Side-chain changes in a minibinder against molybdopterin synthase

The target is the catalytic subunit of molybdopterin synthase from Alcaligenaceae, an enzyme of molybdenum cofactor biosynthesis. The site spans strands, loops and helices, mixing aromatic and charged side chains.

Target sequence: MVIVQETDFDAAALTAQLRERSAGKAGALVSFTGYVRDYAQDQATHTLFLEHYPGMCEREIQTICDTAQSRWNTLEPIVVHRYGALHHKEQIVFVAVASAHRGDSFKACEYIIDALKTRAPFWKREILSGGKQFWVQQRDADTQKTDLWDNPPSGTPS

Starting binder, 92 residues: SQEEELQRQMKQMAKNMERAARRLAKKLKGESARKIRRLADRARRLSESDLSEKEIYAGLKRIMAEADKTALRAGQFPAQLMVQFGGPMNYD

The predicted pose of the binder on its target:
Amino acid sequence: MVIVQETDFDAAALTAQLRERSAGKAGALVSFTGYVRDYAQDQATHTLFLEHYPGMCEREIQTICDTAQSRWNTLEPIVVHRYGALHHKEQIVFVAVASAHRGDSFKACEYIIDALKTRAPFWKREILSGGKQFWVQQRDADTQKTDLWDNPPSGTPS
Amino acid sequence: SQEEELQRQMKQMAKNMERAARRLAKKLKGESARKIRRLADRARRLSESDLSEKEIYAGLKRIMAEADKTALRAGQFPAQLMVQFGGPMNYD
Repeated sequence: MVIVQETDFDAAALTAQLRERSAGKAGALVSFTGYVRDYAQDQATHTLFLEHYPGMCEREIQTICDTAQSRWNTLEPIVVHRYGALHHKEQIVFVAVASAHRGDSFKACEYIIDALKTRAPFWKREILSGGKQFWVQQRDADTQKTDLWDNPPSGTPS
Repeated sequence: SQEEELQRQMKQMAKNMERAARRLAKKLKGESARKIRRLADRARRLSESDLSEKEIYAGLKRIMAEADKTALRAGQFPAQLMVQFGGPMNYD
């Protein structure tokens, strides 16, 4: 289940939905909730503004989820991702994965999070509490994490 | 001014889209490659324009719409063009 929405979501309700449909089939459920935190240690964030391209976001996130589900033999993941004006401490994203074994659940959840950070087509604008605004650029470290999932070092199990 | 800084950043995002589109076109053949190269040329012109940050942003959104319409594989090629501008999500 992939949802891209402006409004907030209930992470507890989403967890309960996955638990209900995974009952008797899954031995593990792993979830992640991402929040707006300060841009830097001394630069508080007032608002994170997420621009998106409708349809393209949902298709790319669905592709990420389908890849994770196939690679680690999980149940269908839940991903809810927000867009628009997100204020300090607000929820950004929810990811939940259920599978027979905890190892696959952790790997699939981490893969989805890493892939979302580098592949989901959002443009990000930071608005700091001092009023400064800027468009956020992609970091090499996040690209490197995604590259490792796609190109694991020799001798590393996928 | 803040408006001038936002314009400069959006021009840089347009340059990044041009570069990403040219890399993508090298992986394509025929009409798809030609269409993507034309989109790269438009992104370059936006990066060199006198347009405001909002006008450049609207131009880049139109380029993304055309890339999606050219029947490129969903979530792979058009999203790569857009992601070149986004930094990491503010969550970890």

All structures and binding calls here come from prediction, and none has been measured.

Initially, binder helix 1 lies along target Gln133 to Trp135. Helices 3 and 4 cover target Trp123, Tyr53 and Met56, and the binder's tail reaches target Phe32 and Lys117. Each mutant is built from, and compared with, the best design so far, called the template. Mutations are always in the binder.

Y57W+F85W — predicted call: no real difference. Binder Tyr57, in helix 3, hydrogen-bonds to target Glu51 and rests against Trp123 and Trp135. Tryptophan gives up that bond and the Trp135 contact, while at position 85, in helix 4, either ring meets target Trp123. The larger rings reach no new partners, and the starting design remains the template.

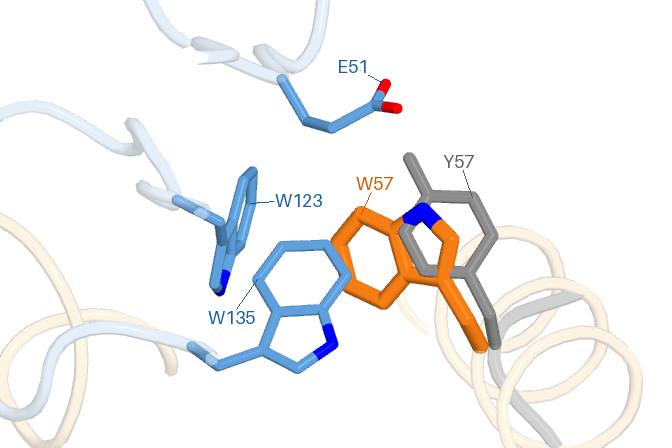
Y57W beside target Glu51, Trp123 and Trp135, with the old side chain gray, the new one orange and target residues blue. Here and below, any dashes link polar atoms that lie close in one sampled model; some don't hold up in repeat predictions, and the text doesn't count them.

Once Y57H+M64L is made, the binder is predicted to grip far more tightly than the template does. Binder His57 keeps the hydrogen bond to target Glu51 and touches both tryptophans. Leu64, also in helix 3, meets target Trp123 where methionine met Met56, and binder Met17 joins it. Fuller burial of that tryptophan may explain the gain, though neither mutation can be credited alone. This mutant becomes the template.

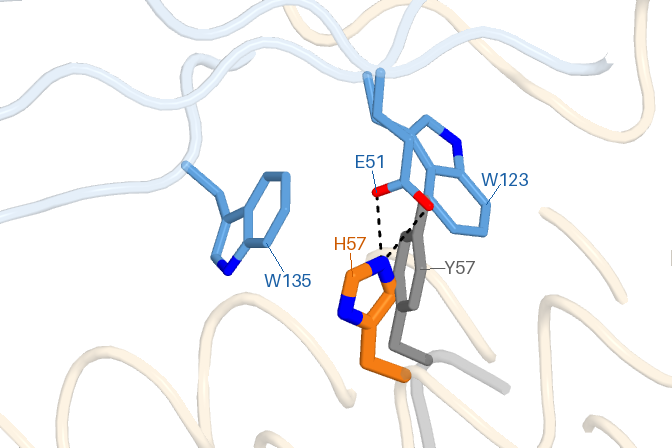
Y57H with target Glu51, Trp123 and Trp135.

The binder is altered by H57R+K61I. Its predicted grip is thereby greatly loosened. Binder Lys61, in helix 3, forms a salt bridge with target Glu51, which isoleucine cannot do. Arg57 takes over the bridge but sits near the positive target Arg125. Repulsion, or a greasy side chain against Glu51, could be the cost.

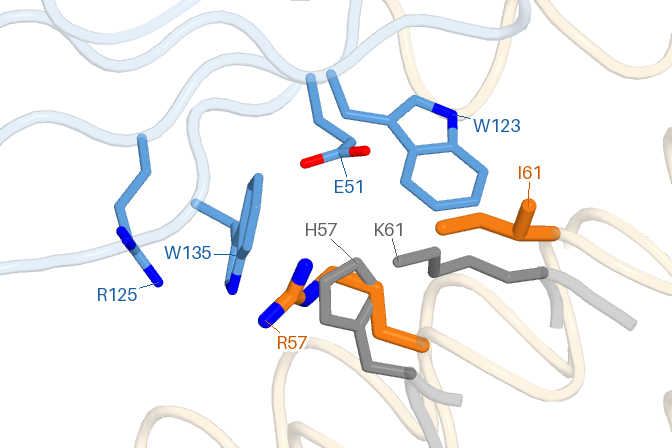
H57R+K61I among target Glu51, Trp123, Arg125 and Trp135.

Q9Y+K61N — predicted call: far worse. In helix 1, binder Gln9 touches target Phe134 and Trp135 and hydrogen-bonds to the latter's backbone; tyrosine keeps only the Trp135 packing. Asn61 replaces lysine's salt bridge and packing with hydrogen bonds to target Glu51 and Trp123. Binder Gln2 also loses its bond to the target backbone, suggesting that helix 1 is less well anchored.

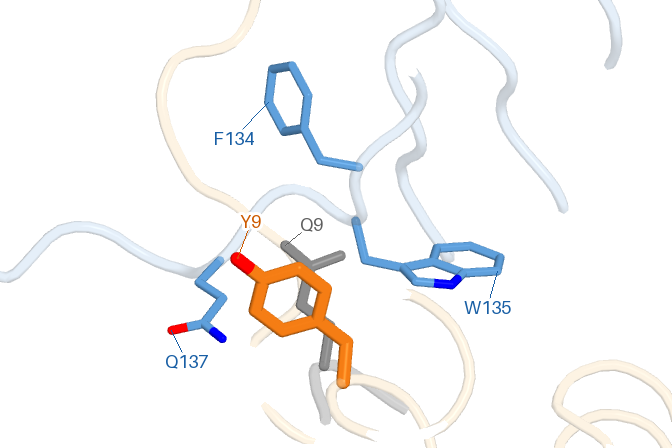
Q9Y with target Phe134, Trp135 and Gln137.

With Q9I+Y91S in place, the binder is expected to hold more loosely than the template. Isoleucine's side chain cannot make glutamine's bond to the backbone of target Trp135. In the tail, binder Tyr91 nestles among target Phe32, Gly34, Ile92, Val93 and Lys117, whereas serine reaches only Phe32. Either the missing bond or the vacated, largely nonpolar pocket could account for the decline.

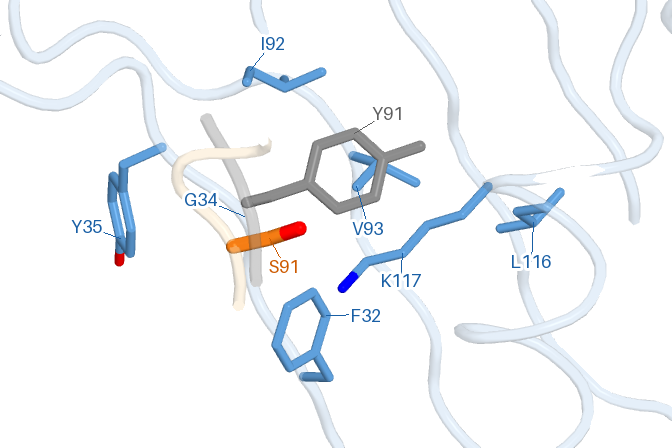
Y91S with target Phe32, Gly34, Ile92, Val93 and Lys117.

The next change is E53D+F85Y, and the modelled grip weakens sharply. Binder Asp53, in helix 3, retains glutamate's hydrogen bond to target Trp135. Phe85 lies against target Gln137 in this template, while Tyr85 touches and hydrogen-bonds to target Trp123. Binder Met17 and Leu60 lose that tryptophan, so the new bond may come at the expense of nonpolar packing.

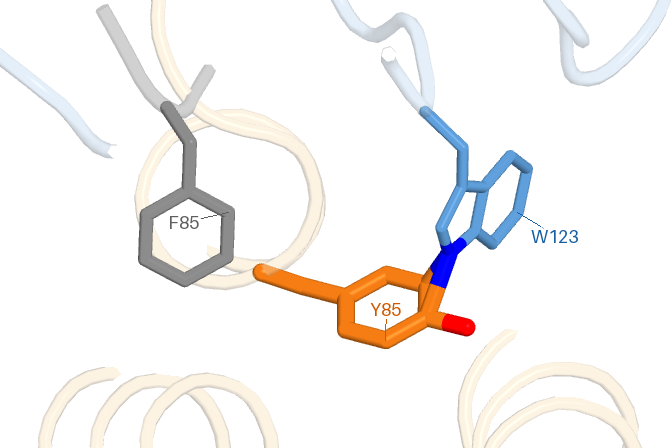
F85Y near target Trp123, with the old binder laid onto the new pose.

M89E — predicted call: about the same. Binder Met89, in the tail, leans on target Lys124, while glutamate finds no lasting partner despite being opposite in charge to that lysine. The methionine contact seems dispensable here, or is offset by shifts elsewhere. The template keeps Met89.

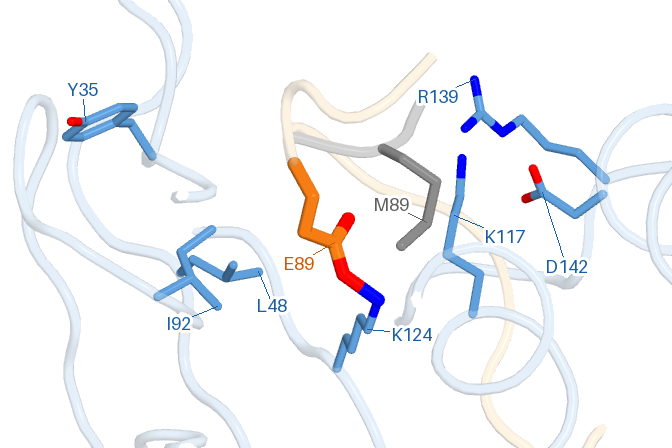
M89E with surrounding target residues including Lys117, Lys124 and Arg139.

Once K61Y+G87P is made, the binder is predicted to grip about as tightly as the template. Tyr61 trades lysine's salt bridge for hydrogen bonds to target Glu51 and the His52 backbone, and adds contact with Tyr53. In the tail, Pro87 touches target Tyr39 but loses glycine's backbone bond to Gln137. Gains and losses may cancel, and the pair is not kept.

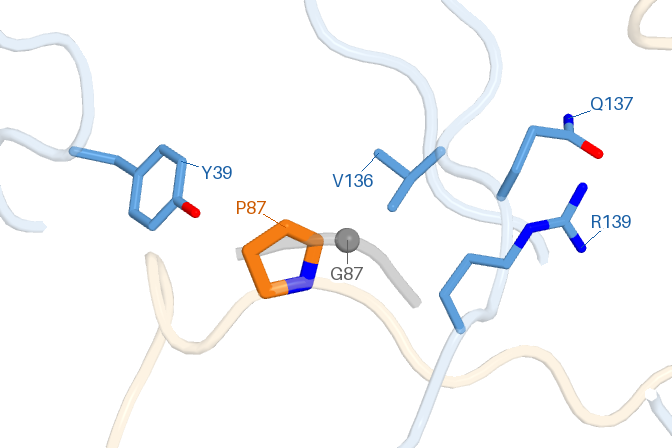
G87P with target Tyr39, Val136, Gln137 and Arg139.

The binder is altered by D68S+A79S, which loosens its predicted grip. Binder Asp68, in helix 3, pairs with target Arg59 and contacts Tyr53 and Met56; serine merely grazes Met56. In helix 4, Ser79 gains a hydrogen bond to target Glu60 but drops alanine's contact with Pro121. The lost salt bridge is a plausible cause, though it is not tested alone.

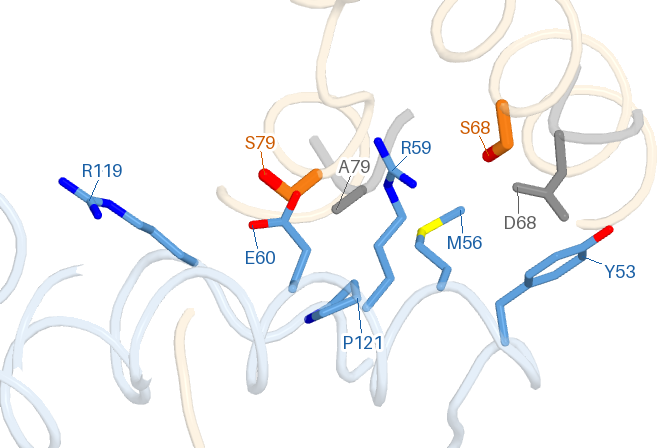
D68S+A79S with target Tyr53, Met56, Arg59, Glu60 and Pro121.

K61Y+F77S — predicted call: better. Tyr61 again bonds to target Glu51 and the His52 backbone, with its ring against Tyr53 and Trp123. In the loop before helix 4, Ser77 swaps phenylalanine's contact with target Arg59 for a hydrogen bond to Glu60, and binder Pro78 settles on target Met56. A small polar residue may suit this charged patch. Both mutations enter the template, their separate shares unknown.

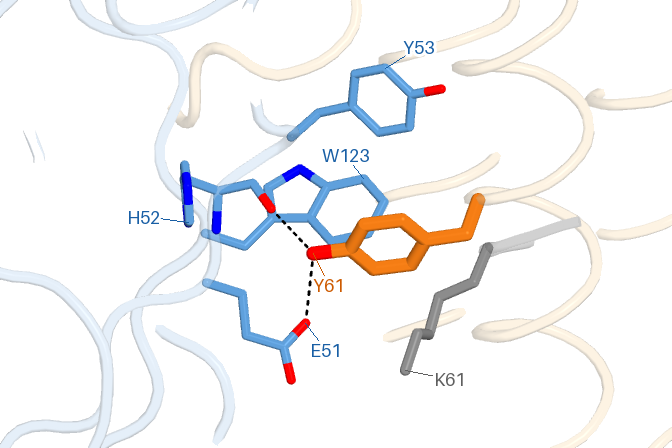
K61Y with target Glu51, His52, Tyr53 and Trp123.

After Q2E, the binder is expected to hold about as firmly as the template. Binder Gln2, at the start of helix 1, now only brushes target Gly131 to Gln133, whereas glutamate hydrogen-bonds to the Gln133 backbone. Competition from water may make such a peripheral bond worth little. Gln2 stays.

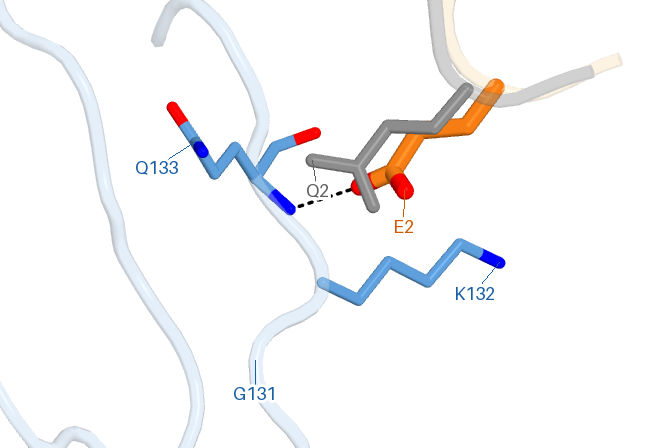
Q2E beside target Gly131, Lys132 and Gln133.

The binder next receives Y61F+Q84Y. Its computed grip is loosened. Phe61 keeps the aromatic packing but, lacking a hydroxyl, loses the bonds to target Glu51 and His52. In helix 4, Gln84 bonds to the target backbone at Lys124 and Val136; Tyr84 instead makes a backbone-to-backbone bond with target Phe122. Lost polar contacts at either position could be responsible.

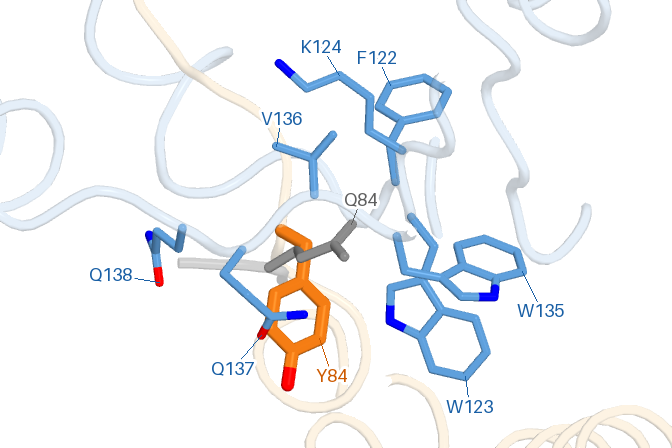
Q84Y with target Phe122, Trp123, Lys124, Val136 and Gln137.

E53D+D68P — predicted call: far worse. The mutant cannot be placed reliably on the target, so its contacts are unknown. Proline removes the charge that pairs binder Asp68 with target Arg59, and it probably distorts helix 3. E53D, which shortens the side chain reaching target Trp135, has now appeared in two steep declines and may contribute too.

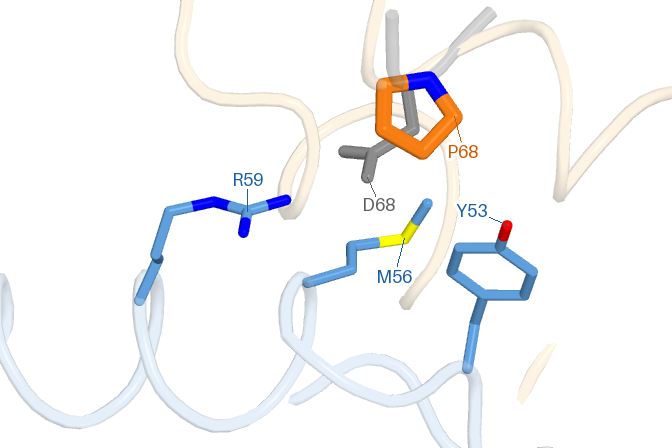
D68P near target Tyr53, Met56 and Arg59, with the mutant laid onto the template's pose.

Once F85A is made, the binder is predicted to grip more tightly than the template does. Binder Phe85 by now only skims target Gln137 and Gln138, while alanine sits against Trp123. Binder Gln80 gains a bond to the backbone of target Thr118, and binder Met82 reaches target Phe122. Removing an underused ring may let helix 4 seat better. This mutant becomes the template.

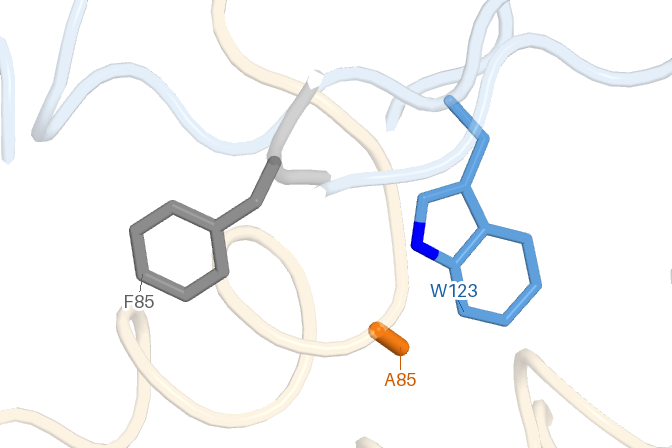
F85A near target Trp123, with the old binder laid onto the new pose.

The binder is altered by Y61K+Q80H, and its predicted hold slackens. Lys61 restores the salt bridge with target Glu51 but gives up tyrosine's packing against Tyr53 and Trp123. His80 loses the bond to target Thr118 and finds no stable replacement. This fits a preference for tyrosine at position 61, although the histidine may share the cost.

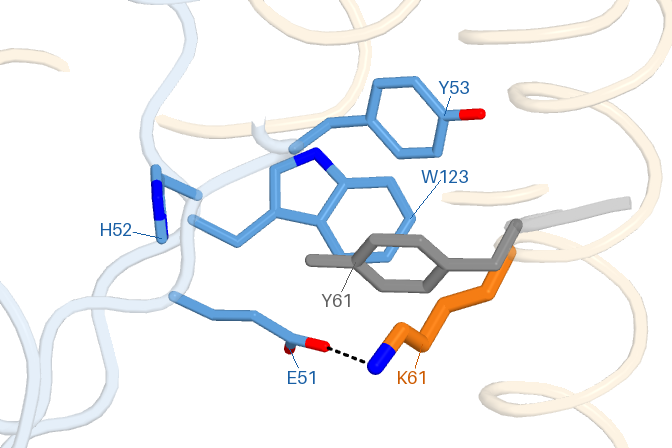
Y61K with target Glu51, His52, Tyr53 and Trp123.

P78A+Q84A — predicted call: little difference. In helix 4, Ala78 makes fainter contact with target Met56 than proline does. Binder Gln84 only grazes target Gln138 in this template, and alanine has no steady partner. Neither original side chain appears essential here, and the template stands.

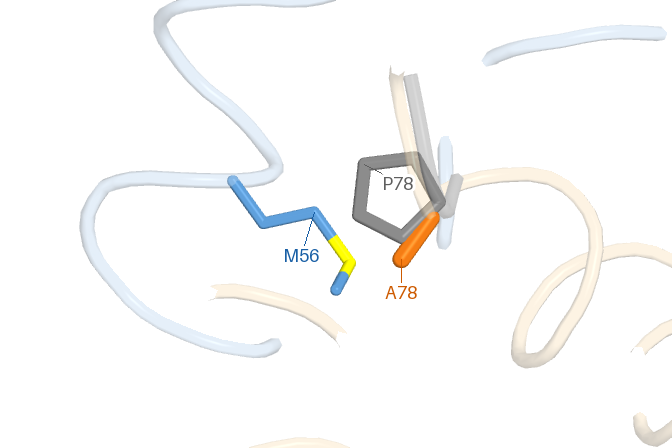
P78A beside target Met56.

The best design overall carries Y57H+K61Y+M64L+F77S+F85A. Its interface is confidently modelled, and it is predicted to bind far better than the starting binder.

Final sequence: SQEEELQRQMKQMAKNMERAARRLAKKLKGESARKIRRLADRARRLSESDLSEKEIHAGLYRILAEADKTALRAGQSPAQLMVQAGGPMNYD

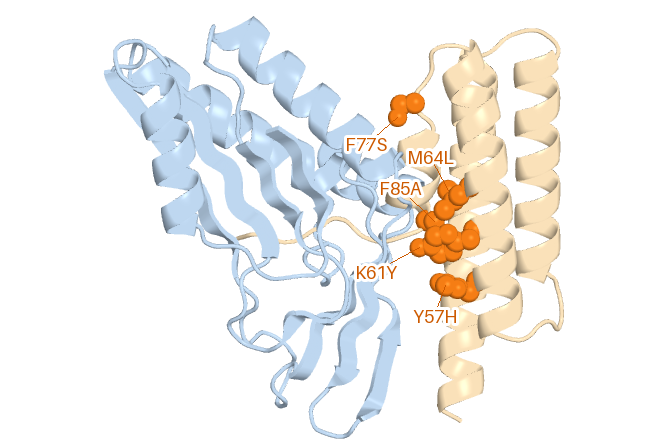
The final complex, with the target pale blue, the binder pale orange and side chains that differ from the start as orange spheres.

The predictions favor a binder that surrounds target Trp123 with nonpolar side chains, here Met13, Met17, Leu60, Leu64, Met82 and a small Ala85. Beside this cluster, they favor rings that can both pack and hydrogen-bond to target Glu51, as binder His57 and Tyr61 do. Of the retained mutations, only F85A is tested alone, so the other preferences are inferred from pairs.

Around that center, the favored binder has Gln9 bonding to the backbone of target Trp135, an acidic Asp68 facing target Arg59, a small polar Ser77 at target Glu60, and an aromatic Tyr91 against target Phe32 and Val93. Binder positions 2, 78 and 89 tolerate the substitutions tried, and position 84 tolerates alanine.

The predictions argue against a positive charge at binder position 57, near target Arg125, against proline within helix 3, and against stripping the hydrogen bonds from positions 9 and 61 or the ring from position 91. An added hydrogen bond does not by itself bring a predicted gain, so weigh each one against the packing it displaces.